The target is a CinA family protein from a Lentisphaerota bacterium. Its binding site comprises a long, glycine- and proline-rich loop, a strand with the loop that follows it, and part of a helix.

Target sequence: MYEELLTLLQAKSYKLAAAESCTGGLVSAAITDIAGISQVYAGSITAYENSVKMNLLQVPESVLLQHGAVSEECAQAMALGAARALQSQVAVSTTGIAGPTGAVPGKPVGTVCMGYCINGKVFSETGYFAGSRSQVRAAAVEHLLKKLIVLLKEGL

Starting 69-residue minibinder: SILERFRERYGEHASAYSGFEEFLELSLEEAEDQLEAFREIQEHGLFFNDPRVLRLIIEALEEVIREGQ

Here is the predicted structure of the unmutated complex.
């Protein structure tokens, strides 16, 4: 499904890392389904609590206090943190509200913020996903990895 | 009851959006905040992976607010 990712990463000699919150390891699972990916995949950090985001991914406490864990600011910090911690040029991240509960003002159930770090350049986006808890998580993974492939094709 | 009518109308769409039942537990202020958030998504064309479900969500929140008054 994402086999093009291996070719794209190899072309630039890039390593890939991930940081996951709401997806709980599903990004890593989708990446490791790719045959041969161990040549470019460094690993992932599942950072479910804020303390793990701060301690392992070096997300600034101010980001968590001002914007919350479900924010593009946090997703960017998580992606940058994973790239640094796992010595990788490319990293992706997820943080969101998979449901069925957990909505907060301005952030309904189904909100997932996604981060991308490519060679130090950081991007993010927010997606809104319908479905059950598991369907939201799966849809976020698919969107994330498809977007990463697009970004890599753009020569970043 | 309001709960029974809501479940009859929207409960068959539970697989379409798991948050529907939480709407019944929201205060008026919370429901209005959620409605504003979903309307923002719709009005500005932000990414929502199923626009039909987005419309149903907005309708459900409008109903909750109307019935809670």
């Amino acid at each position: 499904m994402y086999e093009e990712l291996l070719t794209l990463l190899q072309a630039k000699s890039y390593k890939l890392a991930a940081a996951e919150s709401c997806t709980g390891g599903l990004v890593s699972a989708a990446i490791t389904d790719i045959a041969g990916i161990s040549q470019v995949y460094a690993g992932s950090i599942t950072a479910y609590e804020n303390s793990v985001k701060m301690n392992l991914l070096q997300v600034p406490e101010s980001v968590l206090l001002q914007h919350g864990a479900v924010s593009e600011e946090c997703a960017q910090a998580m992606a940058l943190g994973a790239a640094r911690a796992l010595q990788s040029q490319v990293a992706v991240s997820t943080t969101g509200i998979a449901g069925p509960t957990g909505a907060v003002p301005g952030k309904p159930v189904g909100t997932v913020c996604m981060g991308y770090c490519i060679n130090g350049k950081v991007f993010s986006e927010t997606g809104y996903f319908a479905g059950s808890r598991s369907q939201v998580r799966a849809a976020a993974v698919e969107h994330l990895l498809k977007k990463l492939i697009v970004l890599l094709k753009e020569g970043l | 009851s309001i709960l029974e009518r809501f479940r009859e109308r929207y409960g068959e769409h539970a697989s379409a959006y798991s948050g529907f039942e939480e709407f019944l537990e929201l205060s008026l202020e919370e429901a209005e905040d959620q409605l504003e958030a979903f309307r923002e998504i719709q009005e500005h064309g932000l990414f929502f992976n199923d626009p039909r479900v987005l419309r149903l969500i907005i309708e459900a929140l409008e109903e909750v607010i109307r019935e809670g008054q």

All structures and binding effects described here came from computation rather than experiment. Residues numbered 98 or higher belong to the target, and the others, including every mutated position, belong to the binder. Each trial was made from and compared with the best design so far, called the incumbent.

## Trial 1: F48M and N49W

Loop residue Phe48 rested against the target's Tyr128 and Ala130. Its neighbor Asn49 touched Phe129 and hydrogen-bonded to the backbones of Tyr128 and Ala130. Replacing both was predicted to weaken binding greatly, and no reliable pose emerged. Tryptophan may have been too bulky beside the target strand, although the methionine could also have been responsible.

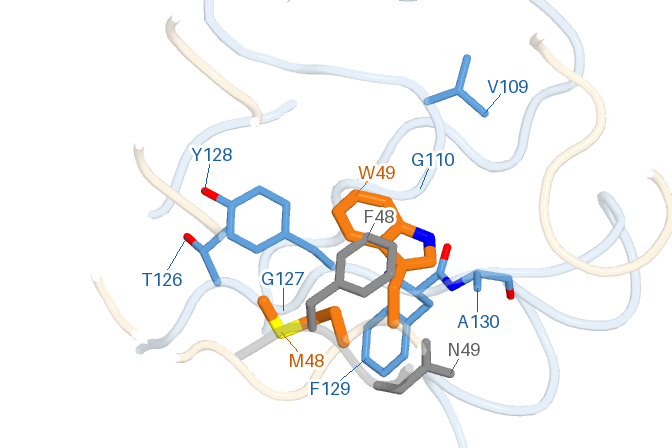
N49W and F48M overlaid on the earlier pose near Tyr128, Phe129 and Ala130, with old side chains gray, new ones orange and target residues blue. Throughout, dashed lines are the polar contacts of just the one model drawn; the text follows the consensus of the predictions, so the two can differ.

## Trial 2: I41Y and F48M

Ile41, in helix 3, shared the target's Tyr128 with Phe48. The pair of mutations was computed to be highly unfavorable and left the binder's placement uncertain. Enlarging one side chain while removing the other's ring may have spoiled the fit around that tyrosine.

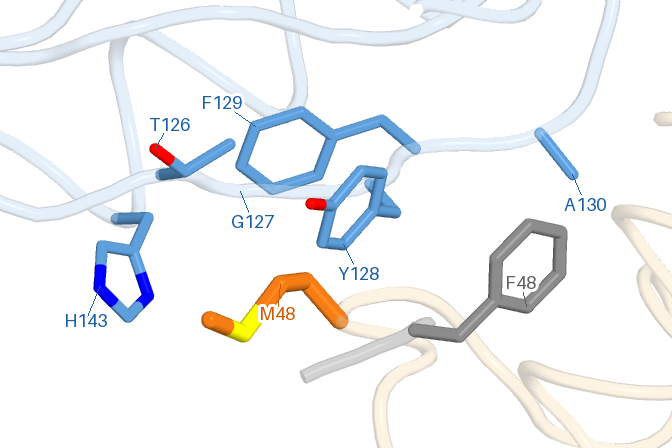
F48M beside the target's Tyr128, Phe129 and Ala130.

## Trial 3: S15Q and N49M

Loop residue Ser15 only grazed Gly131, Ser132 and Gln135, whereas Asn49 was hydrogen-bonded along the target strand. This variant was predicted to bind far more weakly, with no dependable pose. Loss of the short, polar asparagine was a plausible cause, but it was not tested alone.

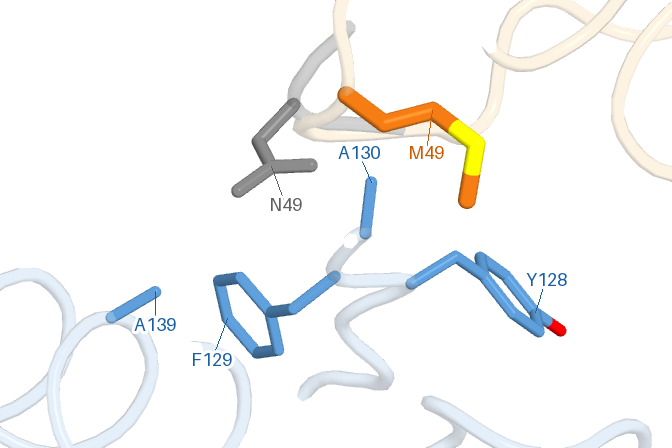
N49M near the target's Tyr128, Phe129 and Ala130.

## Trial 4: S18T and D33E

Ser18, in a loop, lay against Pro100 and formed a backbone hydrogen bond with Gly131, while Asp33 in helix 3 touched Pro105. Though chemically conservative, the mutations were predicted to be very harmful. No convincing complex was obtained. Threonine's branch may have crowded its site, or glutamate may have been too long.

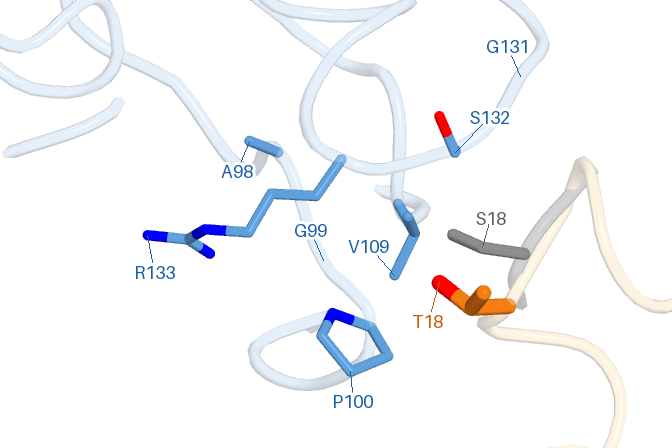
S18T near the target's Pro100, Gly131 and Ser132.

## Trial 5: E12L and S18A

Loop residue Glu12 had no persistent target contact, and Ser18 sat between Pro100 and Gly131. The variant was predicted to bind more tightly and became the incumbent. Ala18 kept the Gly131 backbone bond and settled against Ser132 instead of Pro100, while Leu12 still made no lasting contact. A compact methyl group may have suited this spot, although an indirect benefit from leucine could not be excluded.

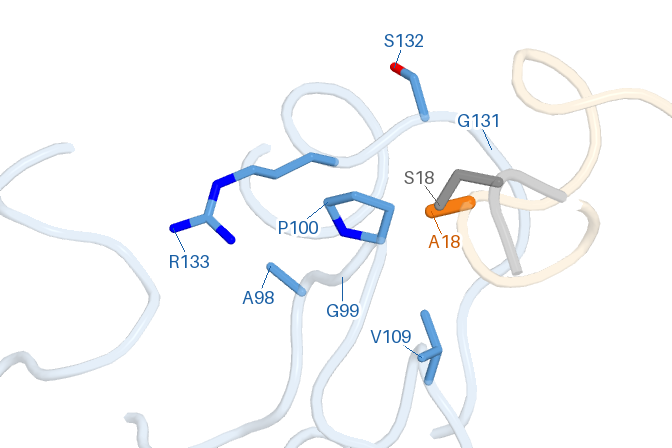
S18A with the target's Pro100, Gly131 and Ser132.

## Trial 6: A18Y and E22L

Ala18 was bonded to Gly131 and touched Ser132, and Glu22 in helix 2 leaned on Thr101. These mutations were predicted to weaken binding sharply. Tyr18 still touched Ser132 but lost the Gly131 bond, and Leu22 moved to Pro100. Hydrogen bonds from Ser15 to Ser132, Ala16 to Gly131 and Tyr17 to Val109 also disappeared, suggesting that the new side chains disturbed the binder's loop.

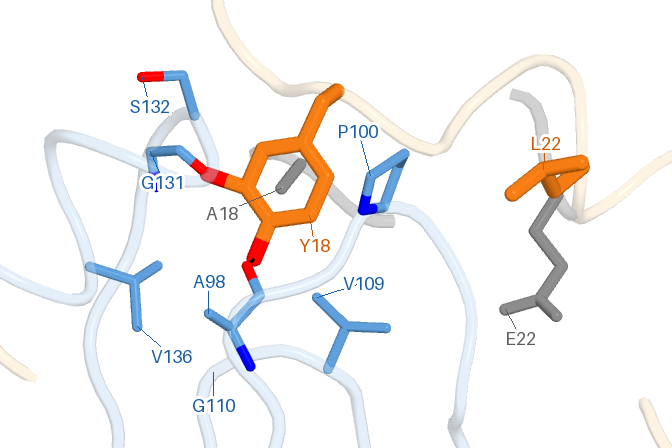
A18Y and E22L near the target's Pro100, Val109, Gly131 and Ser132.

## Trial 7: Y17G and F47W

Loop residue Tyr17 packed against Val109 and hydrogen-bonded to its backbone. Phe47, in another loop, paired with the Tyr128 backbone and contacted Phe129 and His143. The result was computed to be strongly unfavorable, without a trustworthy pose. Glycine removed an anchoring side chain, and tryptophan may have overfilled the space at Phe129.

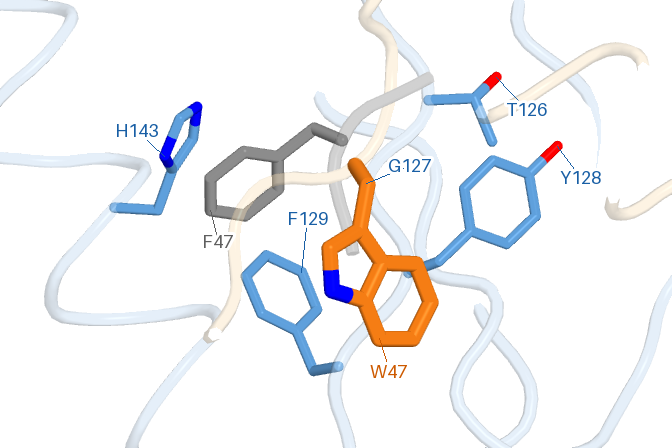
F47W beside the target's Tyr128, Phe129 and His143.

## Trial 8: A16V and I41P

Ala16 formed a backbone hydrogen bond from its loop to Gly131, and Ile41 touched Tyr128. Much weaker binding was predicted for this pair. The binder shifted, and neither new residue held a target contact. Glu22 picked up Ala103, Gly106 and Pro108, but Ser15 lost its bond to Ser132 and Tyr17 left Val109. Proline, which lacks a backbone NH, probably distorted helix 3.

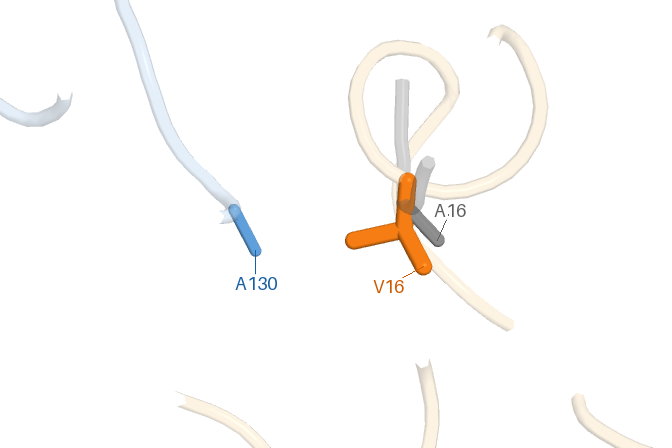
A16V near the target's Ala130, with the old binder overlaid on the new pose.

## Trial 9: A18G and F38Y

Ala18 engaged Gly131 and Ser132, while Phe38 in helix 3 rested on Pro108. The mutations were predicted to be very harmful. Tyr38 kept Pro108 and gained a hydrogen bond to the Val109 backbone, but Tyr17 lost its hold there. Gly18 merely brushed the target, and the Ser15 bond to Ser132 vanished. Glycine may have loosened the loop, or the new tyrosine may have displaced Tyr17.

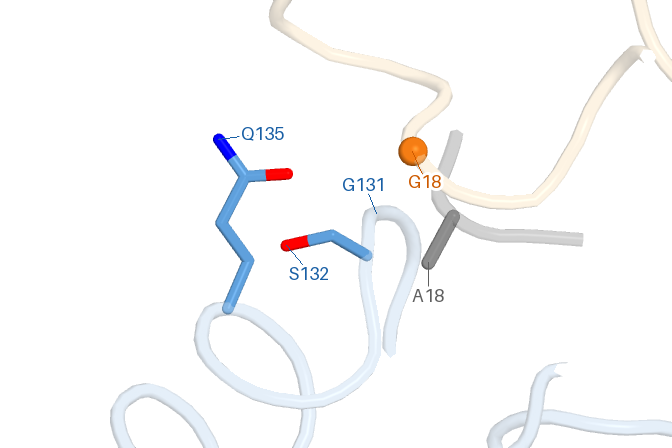
A18G near the target's Gly131, Ser132 and Gln135, with the old binder overlaid on the new pose.

## Trial 10: G19L and I41Y

Gly19, in helix 2, lightly touched Pro100 and Val109, and Ile41 contacted Tyr128. With both enlarged, the binder was predicted to bind far more weakly and could not be placed reliably. Either site may have lacked room for the added bulk.

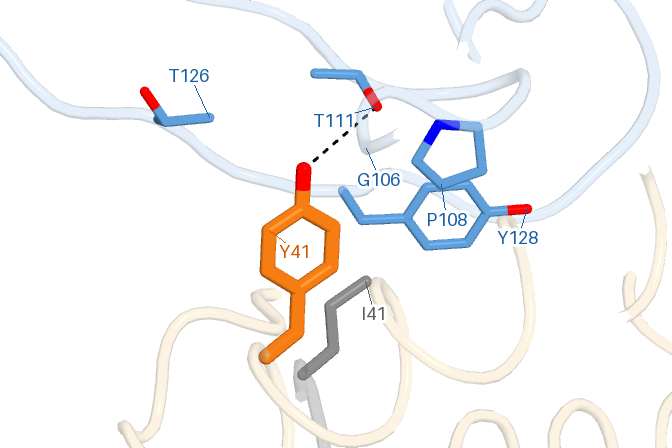
I41Y near the target's Pro108, Thr126 and Tyr128.

## Trial 11: A16V and F48V

Ala16 was bonded to Gly131, and Phe48 covered Tyr128 and Ala130. The two valines were predicted to be harmless but offered no clear gain, so the incumbent stayed. Val16 kept its bond. Val48 took over the Tyr128 backbone bond and Phe129 contact from Phe47, and Leu46 moved from Tyr128 to Gly127. The loop apparently compensated by sliding along the strand. The tolerance of Val16 here also pointed to proline as the problem in trial 8.

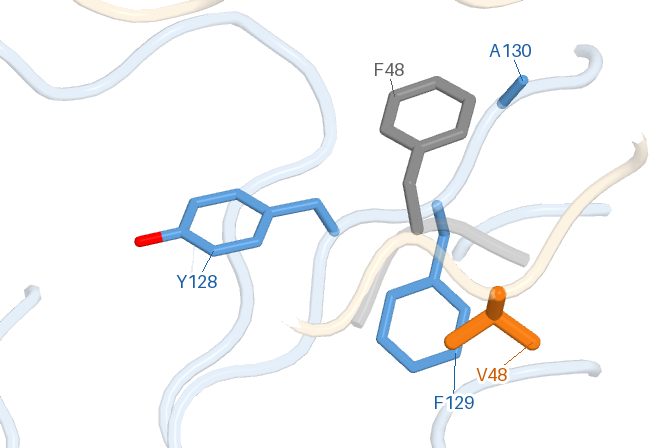
F48V beside the target's Tyr128, Phe129 and Ala130.

## Trial 12: A16E and Y17A

Ala16 held Gly131 through its backbone, and Tyr17 gripped Val109. These replacements were computed to be highly unfavorable, and no credible pose remained. As in trial 7, removing the tyrosine ring was a likely cause, though the new charge may have contributed.

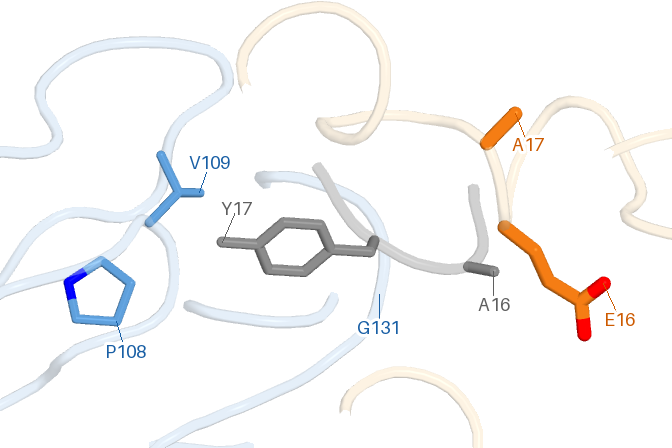
Y17A and A16E overlaid on the earlier pose near the target's Pro108, Val109 and Gly131.

## Trial 13: A16L and L26M

Ala16 contributed its Gly131 backbone bond, whereas loop residue Leu26 had no lasting target contact. Together the mutations were predicted to strengthen binding, and both were carried forward. Leu16 retained the bond, and Met26 just reached Ala103. Glu22 gained hydrogen bonds to the backbones of Gly102 and Ala103, and Ala14 replaced Ser15 as the backbone partner of Ser132. The benefit therefore seemed indirect, perhaps from better-seated loops, and could not be assigned to either mutation.

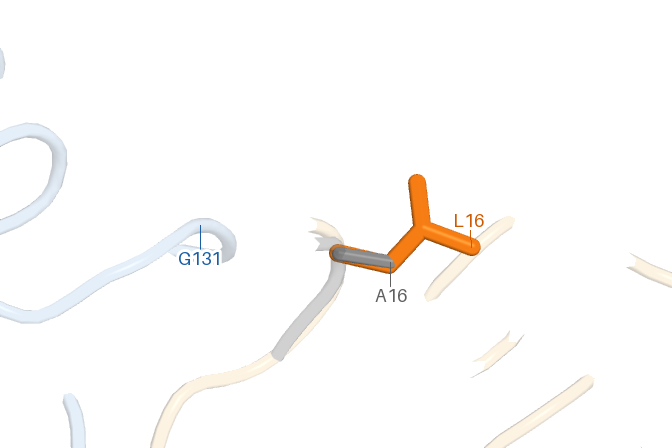
A16L beside the target's Gly131.

## Trial 14: L16H and N49D

Leu16 was bonded to Gly131, and Asn49 engaged Tyr128, Phe129 and Ala130. The variant was predicted to bind more weakly. His16 and Asp49 preserved all these contacts, which therefore did not explain the decline. A negative charge beside the strand or a more polar residue at position 16 may have carried a cost.

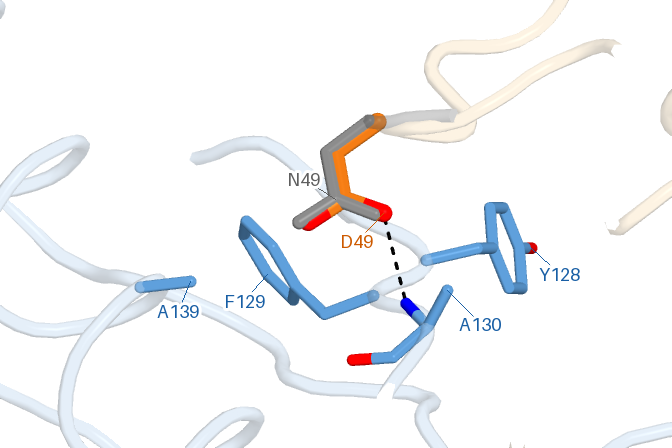
N49D beside the target's Tyr128, Phe129 and Ala130.

## Trial 15: E22I and F47K

Glu22 touched Thr101 and hydrogen-bonded to Gly102 and Ala103, while Phe47 lay along Tyr128, Phe129 and His143. Changing both was predicted to weaken binding severely, leaving the pose unresolved. Isoleucine cannot form side-chain hydrogen bonds, and lysine was probably a poor substitute for a ring among aromatic neighbors.

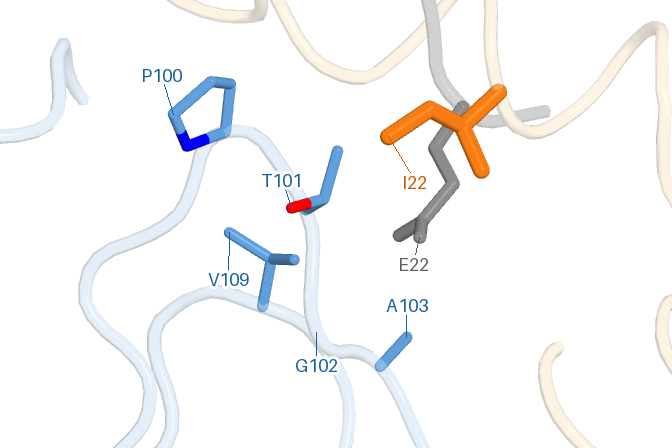
E22I overlaid on the earlier pose near the target's Thr101, Gly102 and Ala103.

## Trial 16: S15E and Y17F

Ser15 skimmed Gly131, Ser132 and Gln135, and Tyr17 was anchored at Val109. The pair was predicted to be very harmful. Glu15 remained peripheral, but Phe17 no longer held the target. The backbone bonds of Ala14 and Ala18 were lost, as was the contact between Glu22 and Thr101. This suggested that the tyrosine hydroxyl helped position the whole loop, although an effect of Glu15 remained possible.

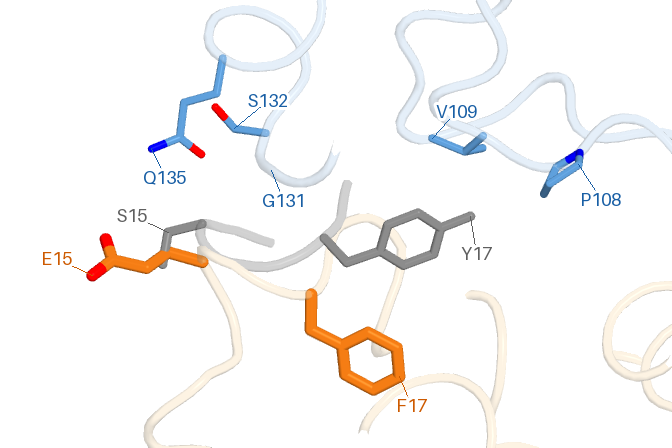
S15E and Y17F near the target's Val109, Gly131, Ser132 and Gln135.

## Trial 17: A37M and N49I

Ala37, in helix 3, fitted against Gly106 and Pro108, and Asn49 ran alongside Tyr128 to Ala130. These mutations were computed to be strongly unfavorable. The binder adopted a different pose, with Ile49 against Asn119 and Gly120 and Met37 lacking a stable contact. Crowding at position 37, loss of the asparagine's amide, or both may have dislodged it.

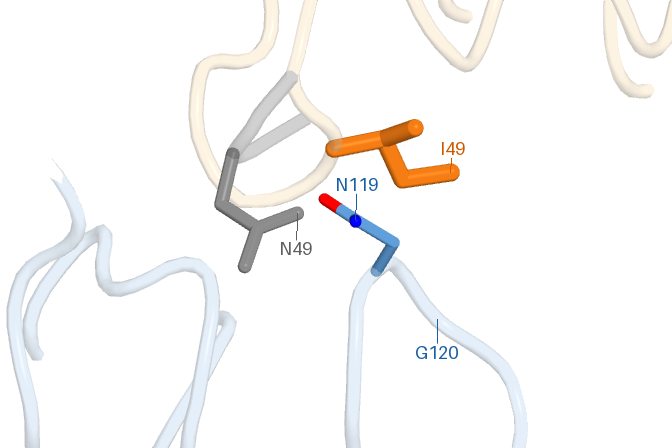
N49I near the target's Asn119 and Gly120, with the old binder overlaid on the new pose.

## Trial 18: S15A and Q34F

Ser15 lay at the edge of the interface, and Gln34 in helix 3 hydrogen-bonded to the Val104 backbone. Far weaker binding was predicted, and no reliable complex formed. Phenylalanine's inability to replace that bond was a plausible reason, though the serine's hydroxyl may also have mattered.

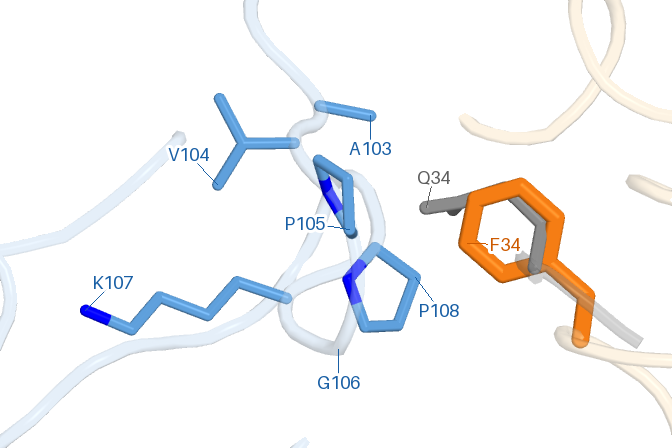
Q34F near the target's Val104, Pro105 and Gly106.

## Trial 19: A18Y and E22L

The mutations of trial 6 were applied to the newer incumbent, in which Ala18 engaged Gly131 and Ser132, and Glu22 engaged Thr101, Gly102 and Ala103. They were again predicted to weaken binding greatly. This time Tyr18 kept its predecessor's contacts, and both new residues reached Pro100. Leu22 still touched Thr101, but the bonds to Gly102 and Ala103 were gone, as was one from Asp33 to Gly106. Added nonpolar contact apparently did not make up for lost hydrogen bonds.

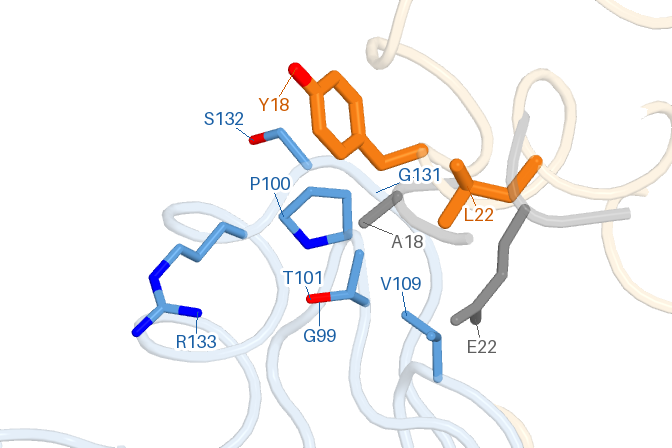
A18Y and E22L near the target's Pro100, Thr101, Gly131 and Ser132.

## Final design

The best design was that of trial 13, carrying E12L, A16L, S18A and L26M. It was predicted to bind far more tightly than the starting design, with a confidently modelled interface.

Final sequence: SILERFRERYGLHASLYAGFEEFLEMSLEEAEDQLEAFREIQEHGLFFNDPRVLRLIIEALEEVIREGQ

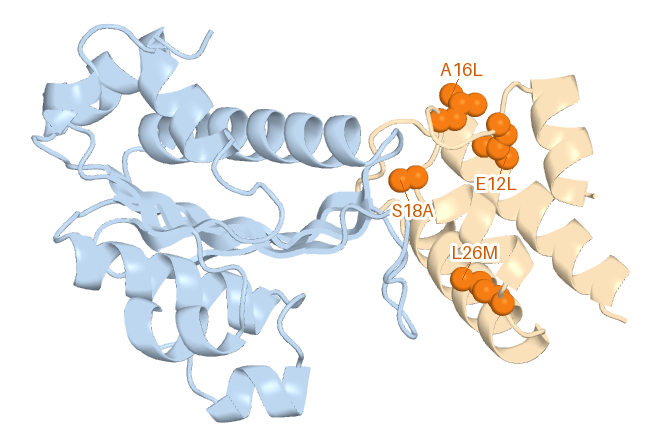
The final complex, with the target pale blue, the binder pale orange and side chains that differ from the start as orange spheres.

## What the target wants

The predictions favored a binder that hydrogen-bonds extensively to the target's backbone. Because mutations came in pairs, the preferences at individual positions remain inferences.

At Gly131 and Ser132, the backbones of binder residues 14, 16 and 18 carried the interface. Alanine was favored at 18, leucine or a smaller aliphatic residue suited 16, and tyrosine at 17 supplied both a ring and a hydroxyl for Val109. Along the target's long loop, the predictions favored polar Glu22, Asp33 and Gln34 for backbone bonds, with small Ala37 and aromatic Phe38 against Pro108. Around Tyr128 to Ala130, they favored neutral, polar Asn49 among hydrophobic Ile41, Leu46, Phe47, Phe48 and Val53, with valine tolerated at 48.

The predictions argued against replacing Tyr17 or Asn49, exchanging Glu22 or Gln34 for nonpolar residues, and putting glycine at 18, proline in helix 3, or tryptophan or lysine at 47. Added bulk at 18, 19, 37 or 41 also appeared only in variants predicted to bind much more weakly. Both computed gains came from mutations that left the network of backbone hydrogen bonds largely intact.